Interviewer: What is the target, and where does the binder sit?

Designer: The target is PurS, a subunit of phosphoribosylformylglycinamidine synthase from Synechocystis sp. A 78-residue minibinder lies along a sheet edge and the neighboring helix. All structures and binding effects here are computed, not measured.

Interviewer: The target sequence is: MADSPVRPSMSHSYHCRIYVTLRPSVLDPAGTAVQSGLQQLGYDGVSQVRIGKYIELTLEAPDEATASQQLDTMCDQLLANTVIENYCFEITALEGAVTP

The starting binder is: SNLAYKDGSFGYFVEITFTDSNGNEYTLSMIFRFERKGGKSYFKGVEVEVPKDASESALEAIKKIVEAFKEIFKKKLQ

The two are predicted to dock like this:
């Protein structure tokens, strides 16, 4: 029952924090609108606002290197439009993974 | 092997360039997090990365900018 086959701990859960941002040369109308809002509130020292996407997800992989490779593929193929956006991410192993 | 996905947390990663009263330039990074439930988005919180070398005048500016930004996002999201 709870003592079903104990498999080697070959898969771990990884918490991924992904940041997708416009390349510096790309216009950011949302950032410009927010900057204008800040100026209307009296914040004259603000010279630039850039607004990107933030994504959190959990990924199963045998190790961090594999998780990183899978995540890089996901960003390149799905999460970012690499013509106009850059991406980076942080990967953290979740506690409670079983290691034999 | 198991594949585990959670309902996504999404958000906005915001970088703000500003100058303090002494003319020093800083970049402030913030993450505004939201959770989707029932087709609606709910604000979960904000993470602020304070520049480690920020002067006291920069810290005062950061406090004001963070509060102003919260109000701006609240209005846009209803």
């Amino acid at each position: 029952m709870a003592d079903s086959p104990v498999r080697p701990s070959m898969s771990h859960s990884y918490h991924c924090r992904i940041y997708v941002t416009l390349r510096p040369s790309v216009l950011d109308p949302a950032g410009t609108a927010v900057q204008s809002g800040l100026q209307q509130l009296g914040y004259d020292g603000v010279s630039q606002v850039r607004i990107g996407k933030y994504i959190e997800l959990t990924l199963e992989a045998p190790d961090e290197a594999t998780a990183s490779q899978q995540l890089d593929t996901m960003c390149d193929q799905l999460l970012a439009n690499t013509v106009i956006e850059n991406y980076c991410f942080e990967i953290t192993a979740l506690e409670g993974a079983v290691t034999p | 092997s198991n594949l585990a996905y959670k309902d996504g947390s999404f958000g906005y990663f915001v970088e703000i360039t500003f100058t303090d009263s002494n003319g020093n330039e800083y970049t402030l990074s913030m993450i505004f997090r939201f959770e989707r439930k029932g087709g609606k988005s709910y604000f979960k919180g904000v993470e602020v990365e304070v520049p480690k070398d920020a002067s006291e005048s920069a810290l005062e500016a950061i406090k004001k900018i963070v509060e102003a930004f919260k109000e701006i996002f609240k209005k846009k999201l209803q």

How do they meet?

Designer: The binder's first strand extends the target's sheet through backbone hydrogen bonds, running from target G45 to E56. The binder's helix covers target V34, L38, Y43, V46 and V49.

Interviewer: What happens to affinity when round one introduces G11->N, Y12->F and F13->L into the binder?

Designer: Predicted affinity falls sharply, so the start remains the baseline. Position 11 trades its backbone hydrogen bond with target Y54 for packing. F12 only grazes target I51, where tyrosine rested, while L13 keeps the contacts with target Y19 and T21. Disturbed strand pairing may contribute, but no single substitution can be blamed.

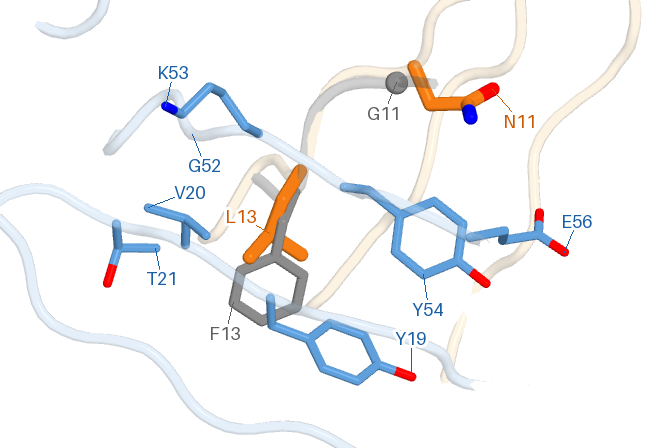
F13->L and G11->N near target Y19, T21 and Y54, with old side chains gray, new ones orange and target residues blue. These views use one predicted model apiece and draw its polar contacts as dashes; only those that persist from model to model count as bonds in the text.

Interviewer: Do Y12->Q and K76->V weaken or strengthen the grip?

Designer: Neither, the modelled grip is essentially unchanged, and the baseline stays. Glutamine lies against target I51 as tyrosine did, suggesting that this contact needs no aromatic ring. Position 76, in the binder's helix, has no stable partner with either side chain.

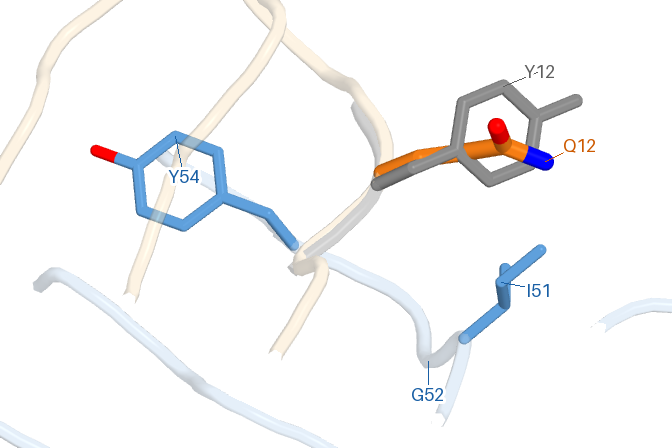
Y12->Q beside target I51, G52 and Y54.

Interviewer: Are G11->N, Y12->L and I16->V bad news for binding?

Designer: No, predicted binding rises, and all three enter the baseline. N11 keeps the backbone bond to target Y54 and adds packing that glycine lacked. L12 still meets target I51, and V16 still meets target V46 and V49. The extra packing may help, but N11 also appears in round one, so context seems to matter.

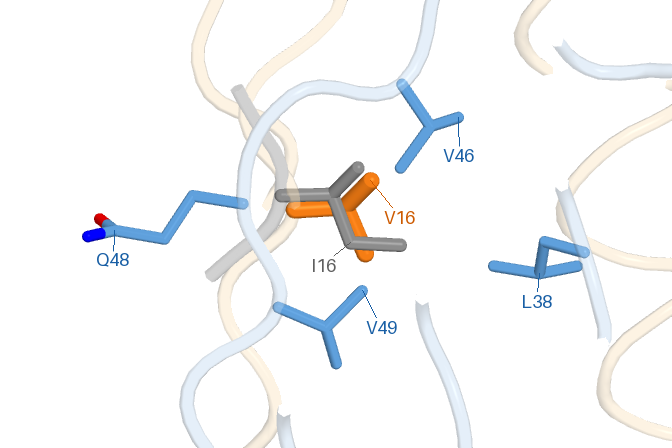
I16->V among target L38, V46 and V49.

Interviewer: Is binding better after N11->D and F13->M, or not?

Designer: It is predicted to be far worse, so neither is kept. D11 retains the contacts with target Y54 but brings a negative charge near target E56. M13 reaches target Y19 and G52 but loses target T21. Charge repulsion and loss of the broad aromatic ring are both plausible costs.

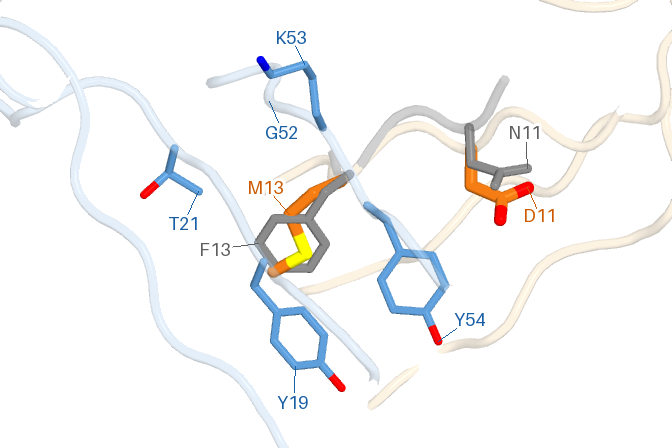
F13->M and N11->D with target Y19, T21 and Y54.

Interviewer: Is it true that the variant with T17->V and F73->L binds more poorly than the baseline?

Designer: Yes, according to the prediction, and it is set aside. V17 preserves pairing with target S47 and Q48, exchanging threonine's additional hydrogen bond to S47 for packing against Q48. Position 73, in the binder's helix, has no steady contact either way. Elsewhere, binder E47 loses its salt bridge to target R17, so the cause need not be local.

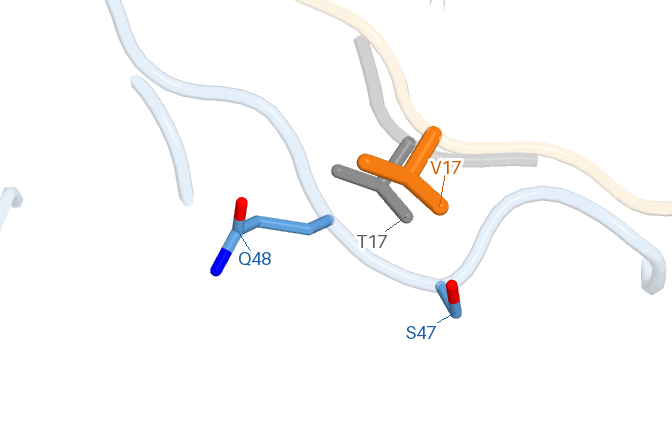
T17->V beside target S47 and Q48.

Interviewer: What do F18->Q and I31->A do to affinity?

Designer: Computed affinity drops steeply, and the baseline stands. F18 rests against target V46, whereas glutamine only brushes that spot. A31, on the binder's second strand, still touches target Y54, though with less side chain to offer. Both substitutions remove hydrophobic surface, which could explain the drop.

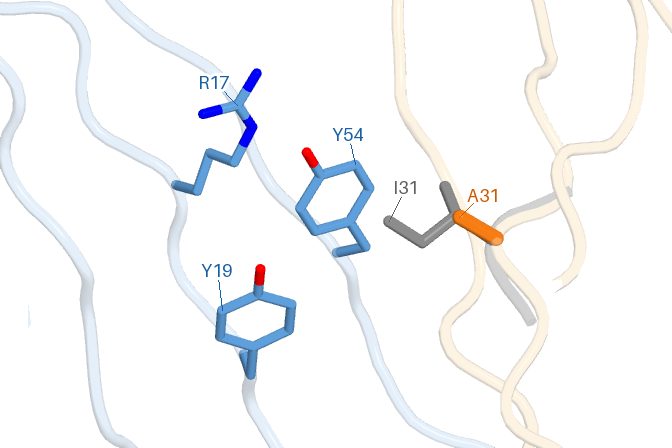
I31->A near target R17, Y19 and Y54.

Interviewer: Do E15->Y and T17->N loosen or tighten the hold?

Designer: They probably loosen the predicted hold and are not carried forward. Backbone pairing survives, Y15 adds packing against target R50, and N17 both touches and hydrogen-bonds to target Q48. These added contacts don't explain the result.

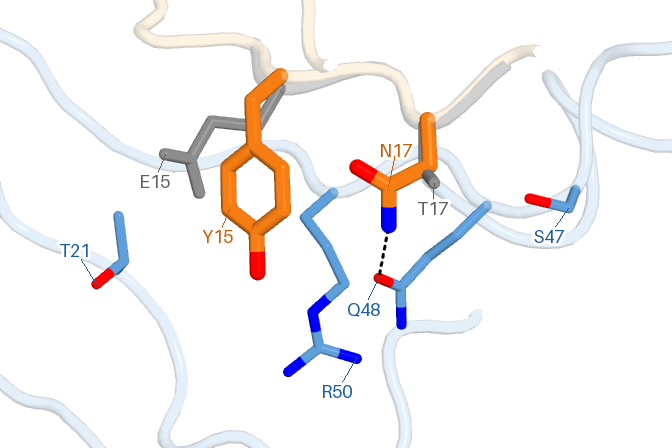
T17->N and E15->Y alongside target S47, Q48 and R50.

Interviewer: Do T17->V and F69->V spell trouble for binding?

Designer: No, modelled binding improves, and this becomes the baseline. V17 again exchanges a hydrogen bond for contact with target Q48. The smaller V69 keeps target V34 and L38 but gives up V49, while binder I72 gains target G37 and binder F73 gains target V34. Since T17->V also occurs in a variant predicted to be weaker, one inference is that less bulk at 69 lets the helix settle better, though that change is not isolated.

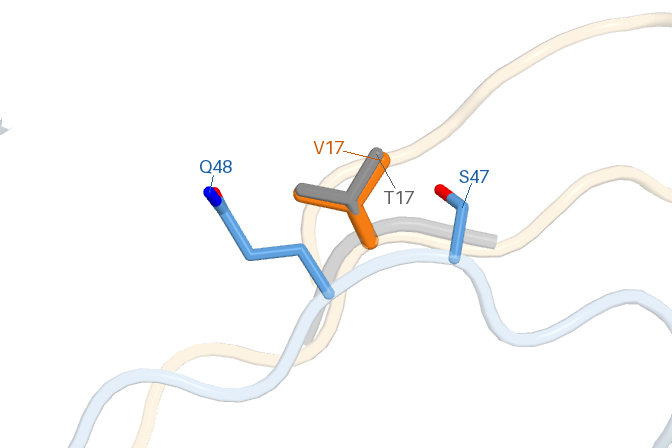
T17->V with target S47 and Q48.

Interviewer: Does binding improve with V16->R and I72->L?

Designer: No, it is expected to be far worse, and both are dropped. In the baseline, V16 sits against target V46 and V49, and I72 against target V34, G37 and L38. The variant cannot be placed reliably, so its contacts are unknown. A long, charged arginine in a hydrophobic patch is a likely problem.

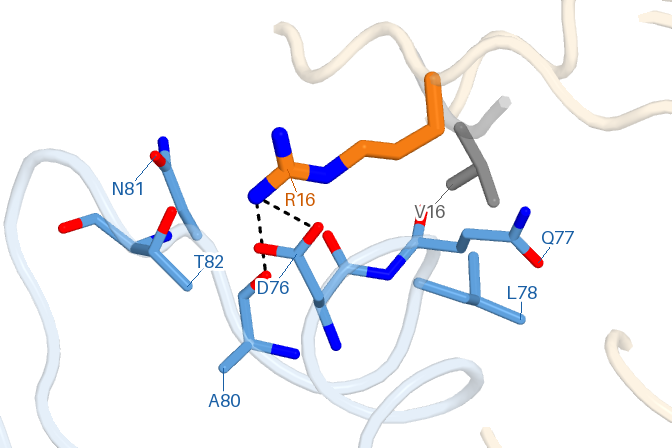
V16->R near target D76, L78 and N81, with the old binder overlaid on the new pose.

Interviewer: Would a colleague be right to expect poorer binding from L28->A and I72->F?

Designer: No, predicted binding is comparable, and the baseline is retained. Position 28, on the binder's second strand, makes no lasting target contact before or after. F72 keeps target V34 and reaches A33 in place of G37 and L38, so this part of the target helix appears to tolerate a larger hydrophobic partner.

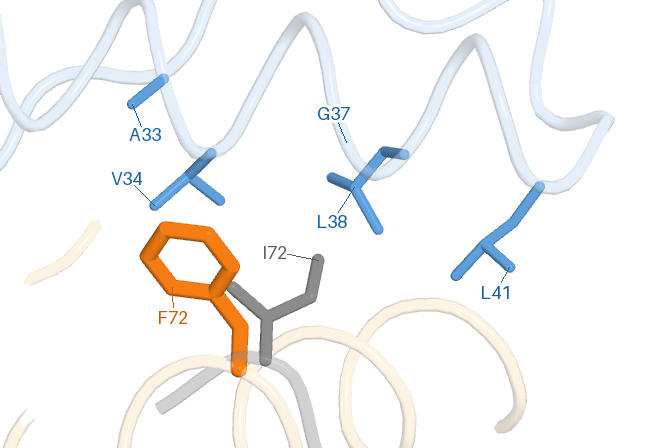
I72->F facing target A33, V34, G37 and L38.

Interviewer: How does affinity respond to N11->I and I31->Y?

Designer: It falls a long way in the prediction, so neither stays. I11 preserves the contacts with target Y54, and Y31 reaches target Y19 as well as Y54. However, the salt bridges from binder R33 to target E56 and from binder E47 to target R17 disappear. The bulkier tyrosine may disturb those charge pairs, although I11 could share the blame.

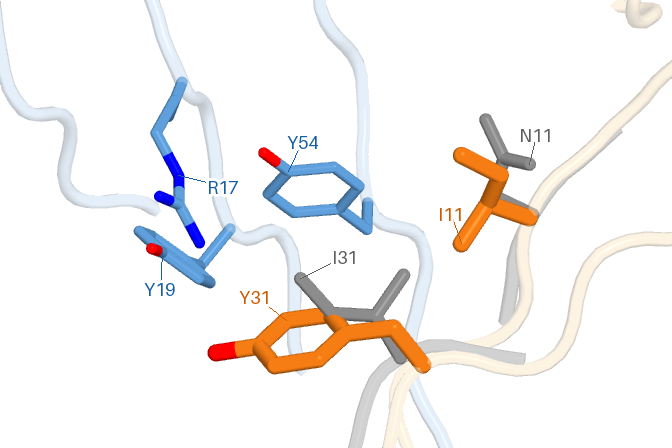
N11->I and I31->Y near target R17, Y19 and Y54.

Interviewer: Is the grip weaker or stronger with V16->Y and F73->V?

Designer: The modelled grip is much weaker, leaving the baseline in place. Y16 leaves target V49 and lies against target Y43, G45 and V46. V73 only skims target V34, where phenylalanine engaged both V34 and I51. The whole binder shifts, and its N11 loses target Y54. Tyrosine may simply be too large for the space at 16.

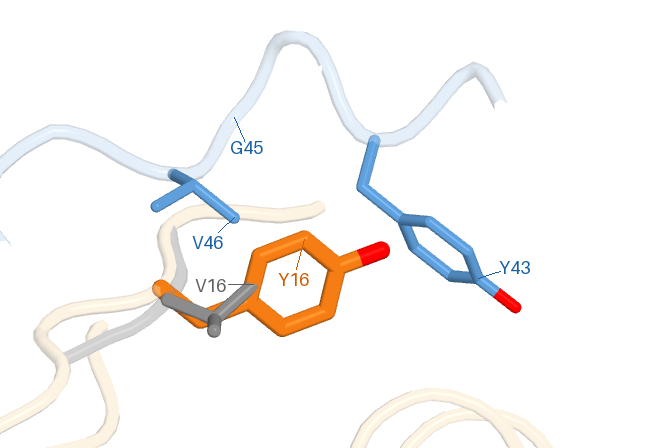
V16->Y near target Y43, G45 and V46, with the old binder overlaid on the new pose.

Interviewer: Are D7->L and F13->L bad news?

Designer: Mildly: predicted binding suffers slightly, and they are left out. Position 7 lies in a loop with no steady target partner. L13 keeps target Y19 and the backbone bond to target G52, but exchanges target T21 for packing along G52, K53 and Y54. Phenylalanine may span this sheet surface better.

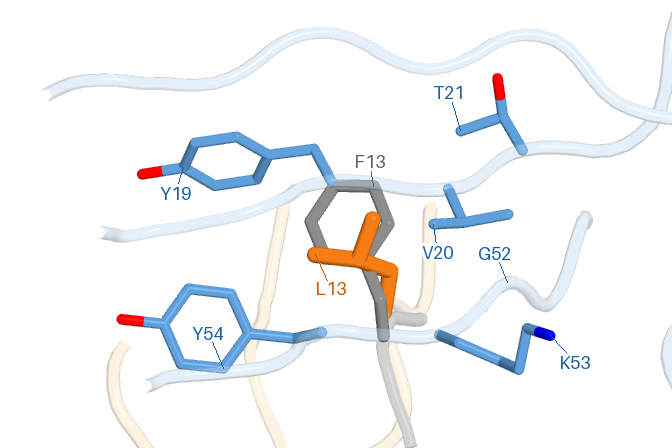
F13->L among target Y19, T21, G52 and Y54.

Interviewer: Is binding better after V69->T and F73->L, or not?

Designer: It is predicted to be slightly better, and both join the baseline. Contact becomes lighter at both helix positions, between 69 and target V34 and L38, and between 73 and target V34 and I51. Meanwhile, binder K76 comes to rest on target A33. A small helix adjustment is possible, but the contacts don't clearly explain the gain.

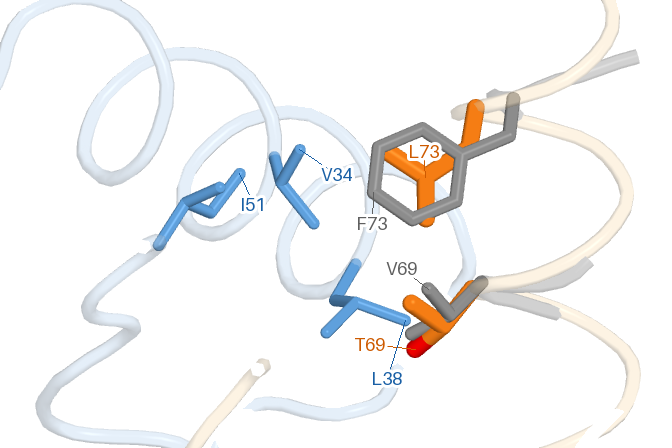
V69->T and F73->L facing target V34, L38 and I51.

Interviewer: Is it true that F18->W with T19->I binds more poorly than the baseline?

Designer: No, computed binding is similar, and neither is adopted. Tryptophan keeps phenylalanine's contact with target V46 and extends to target G45, so this loop seems to have room for a larger ring. I19 forms the same backbone hydrogen bond with target G45 as threonine, a bond that involves neither side chain.

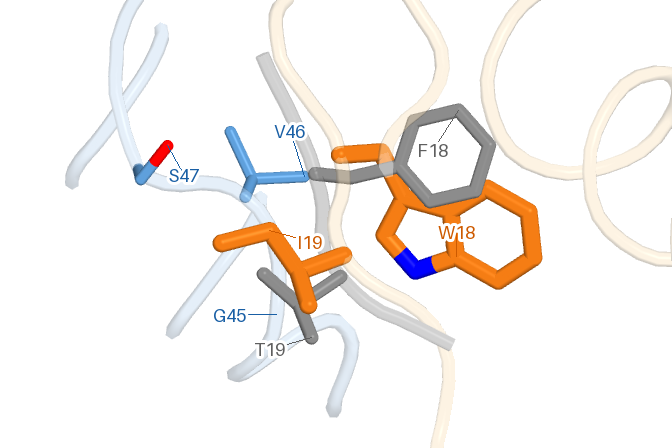
F18->W and T19->I beside target G45, V46 and S47.

Interviewer: What happens to affinity with V16->I and K64->E?

Designer: Predicted affinity holds steady, so the baseline stays. Isoleucine meets target V46 and V49 just as valine does, consistent with a site suited to compact, branched side chains. Position 64, in the binder's helix, leans on target Y43 with either charge, perhaps through the side chain's hydrocarbon portion.

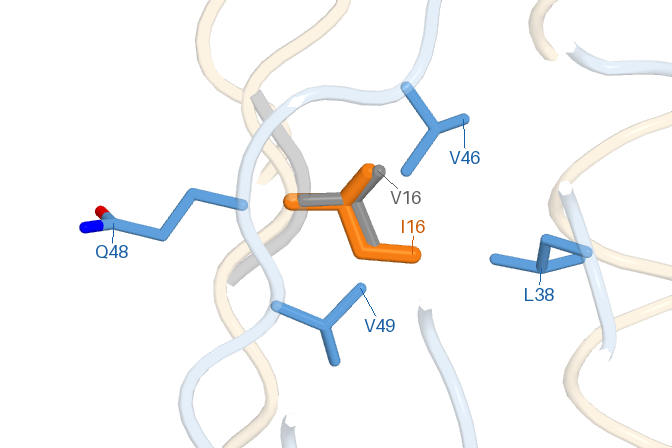
V16->I among target L38, V46 and V49.

Interviewer: Do K64->E and T69->V weaken or strengthen the grip?

Designer: Neither, the modelled grip is about the same, and the baseline is unchanged. E64 again takes over lysine's contact with target Y43. V69 sits more fully against target V34 and L38 than threonine does, while binder I72 loses target L41. These small changes may offset one another.

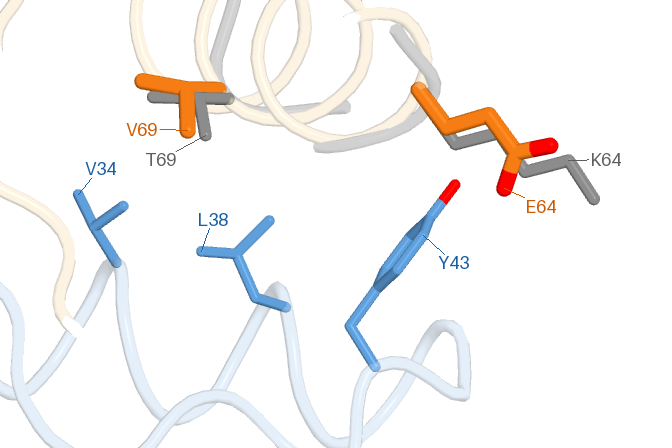
T69->V and K64->E facing target V34, L38 and Y43.

Interviewer: Which design comes out best overall?

Designer: The variant from round fourteen, which is predicted to bind far better than the start. Relative to the start, it carries G11->N, Y12->L, I16->V, T17->V, F69->T and F73->L.

Its sequence is: SNLAYKDGSFNLFVEVVFTDSNGNEYTLSMIFRFERKGGKSYFKGVEVEVPKDASESALEAIKKIVEATKEILKKKLQ

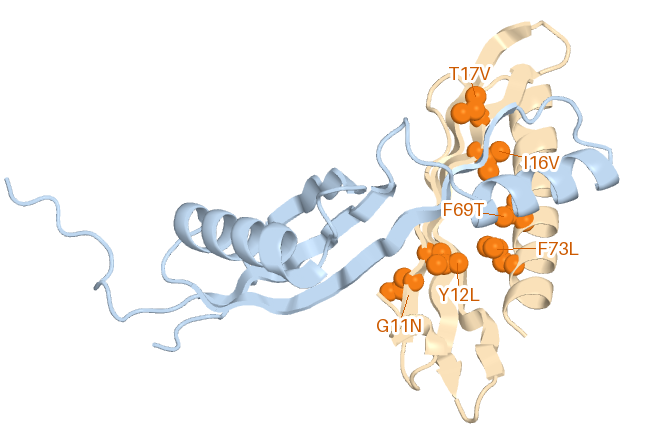
The final complex, with the target pale blue, the binder pale orange and side chains that differ from the start as orange spheres.

Interviewer: So what does this target want from a binder?

Designer: The predictions favor a strand that pairs with the target's sheet edge through the backbone of binder positions 11, 13, 15, 17 and 19. Because the substitutions come in groups, the side-chain preferences are inferences. They point to asparagine at 11 beside target Y54, phenylalanine at 13 across target Y19 and T21, valine or isoleucine at 16 against target V46 and V49, and an aromatic ring at 18 over target V46. On the binder's neighboring strands, they favor isoleucine at 31, along with the salt bridges from R33 to target E56 and from E47 to target R17.

In the binder's helix, the predictions favor a small, branched residue at 69 and a sizable hydrophobic one at 72, facing target V34 and its neighbors, while 64 accepts either charge. They argue against arginine or tyrosine at 16, a negative charge at 11 near target E56, a polar replacement for the ring at 18, and a much smaller or larger side chain at 31.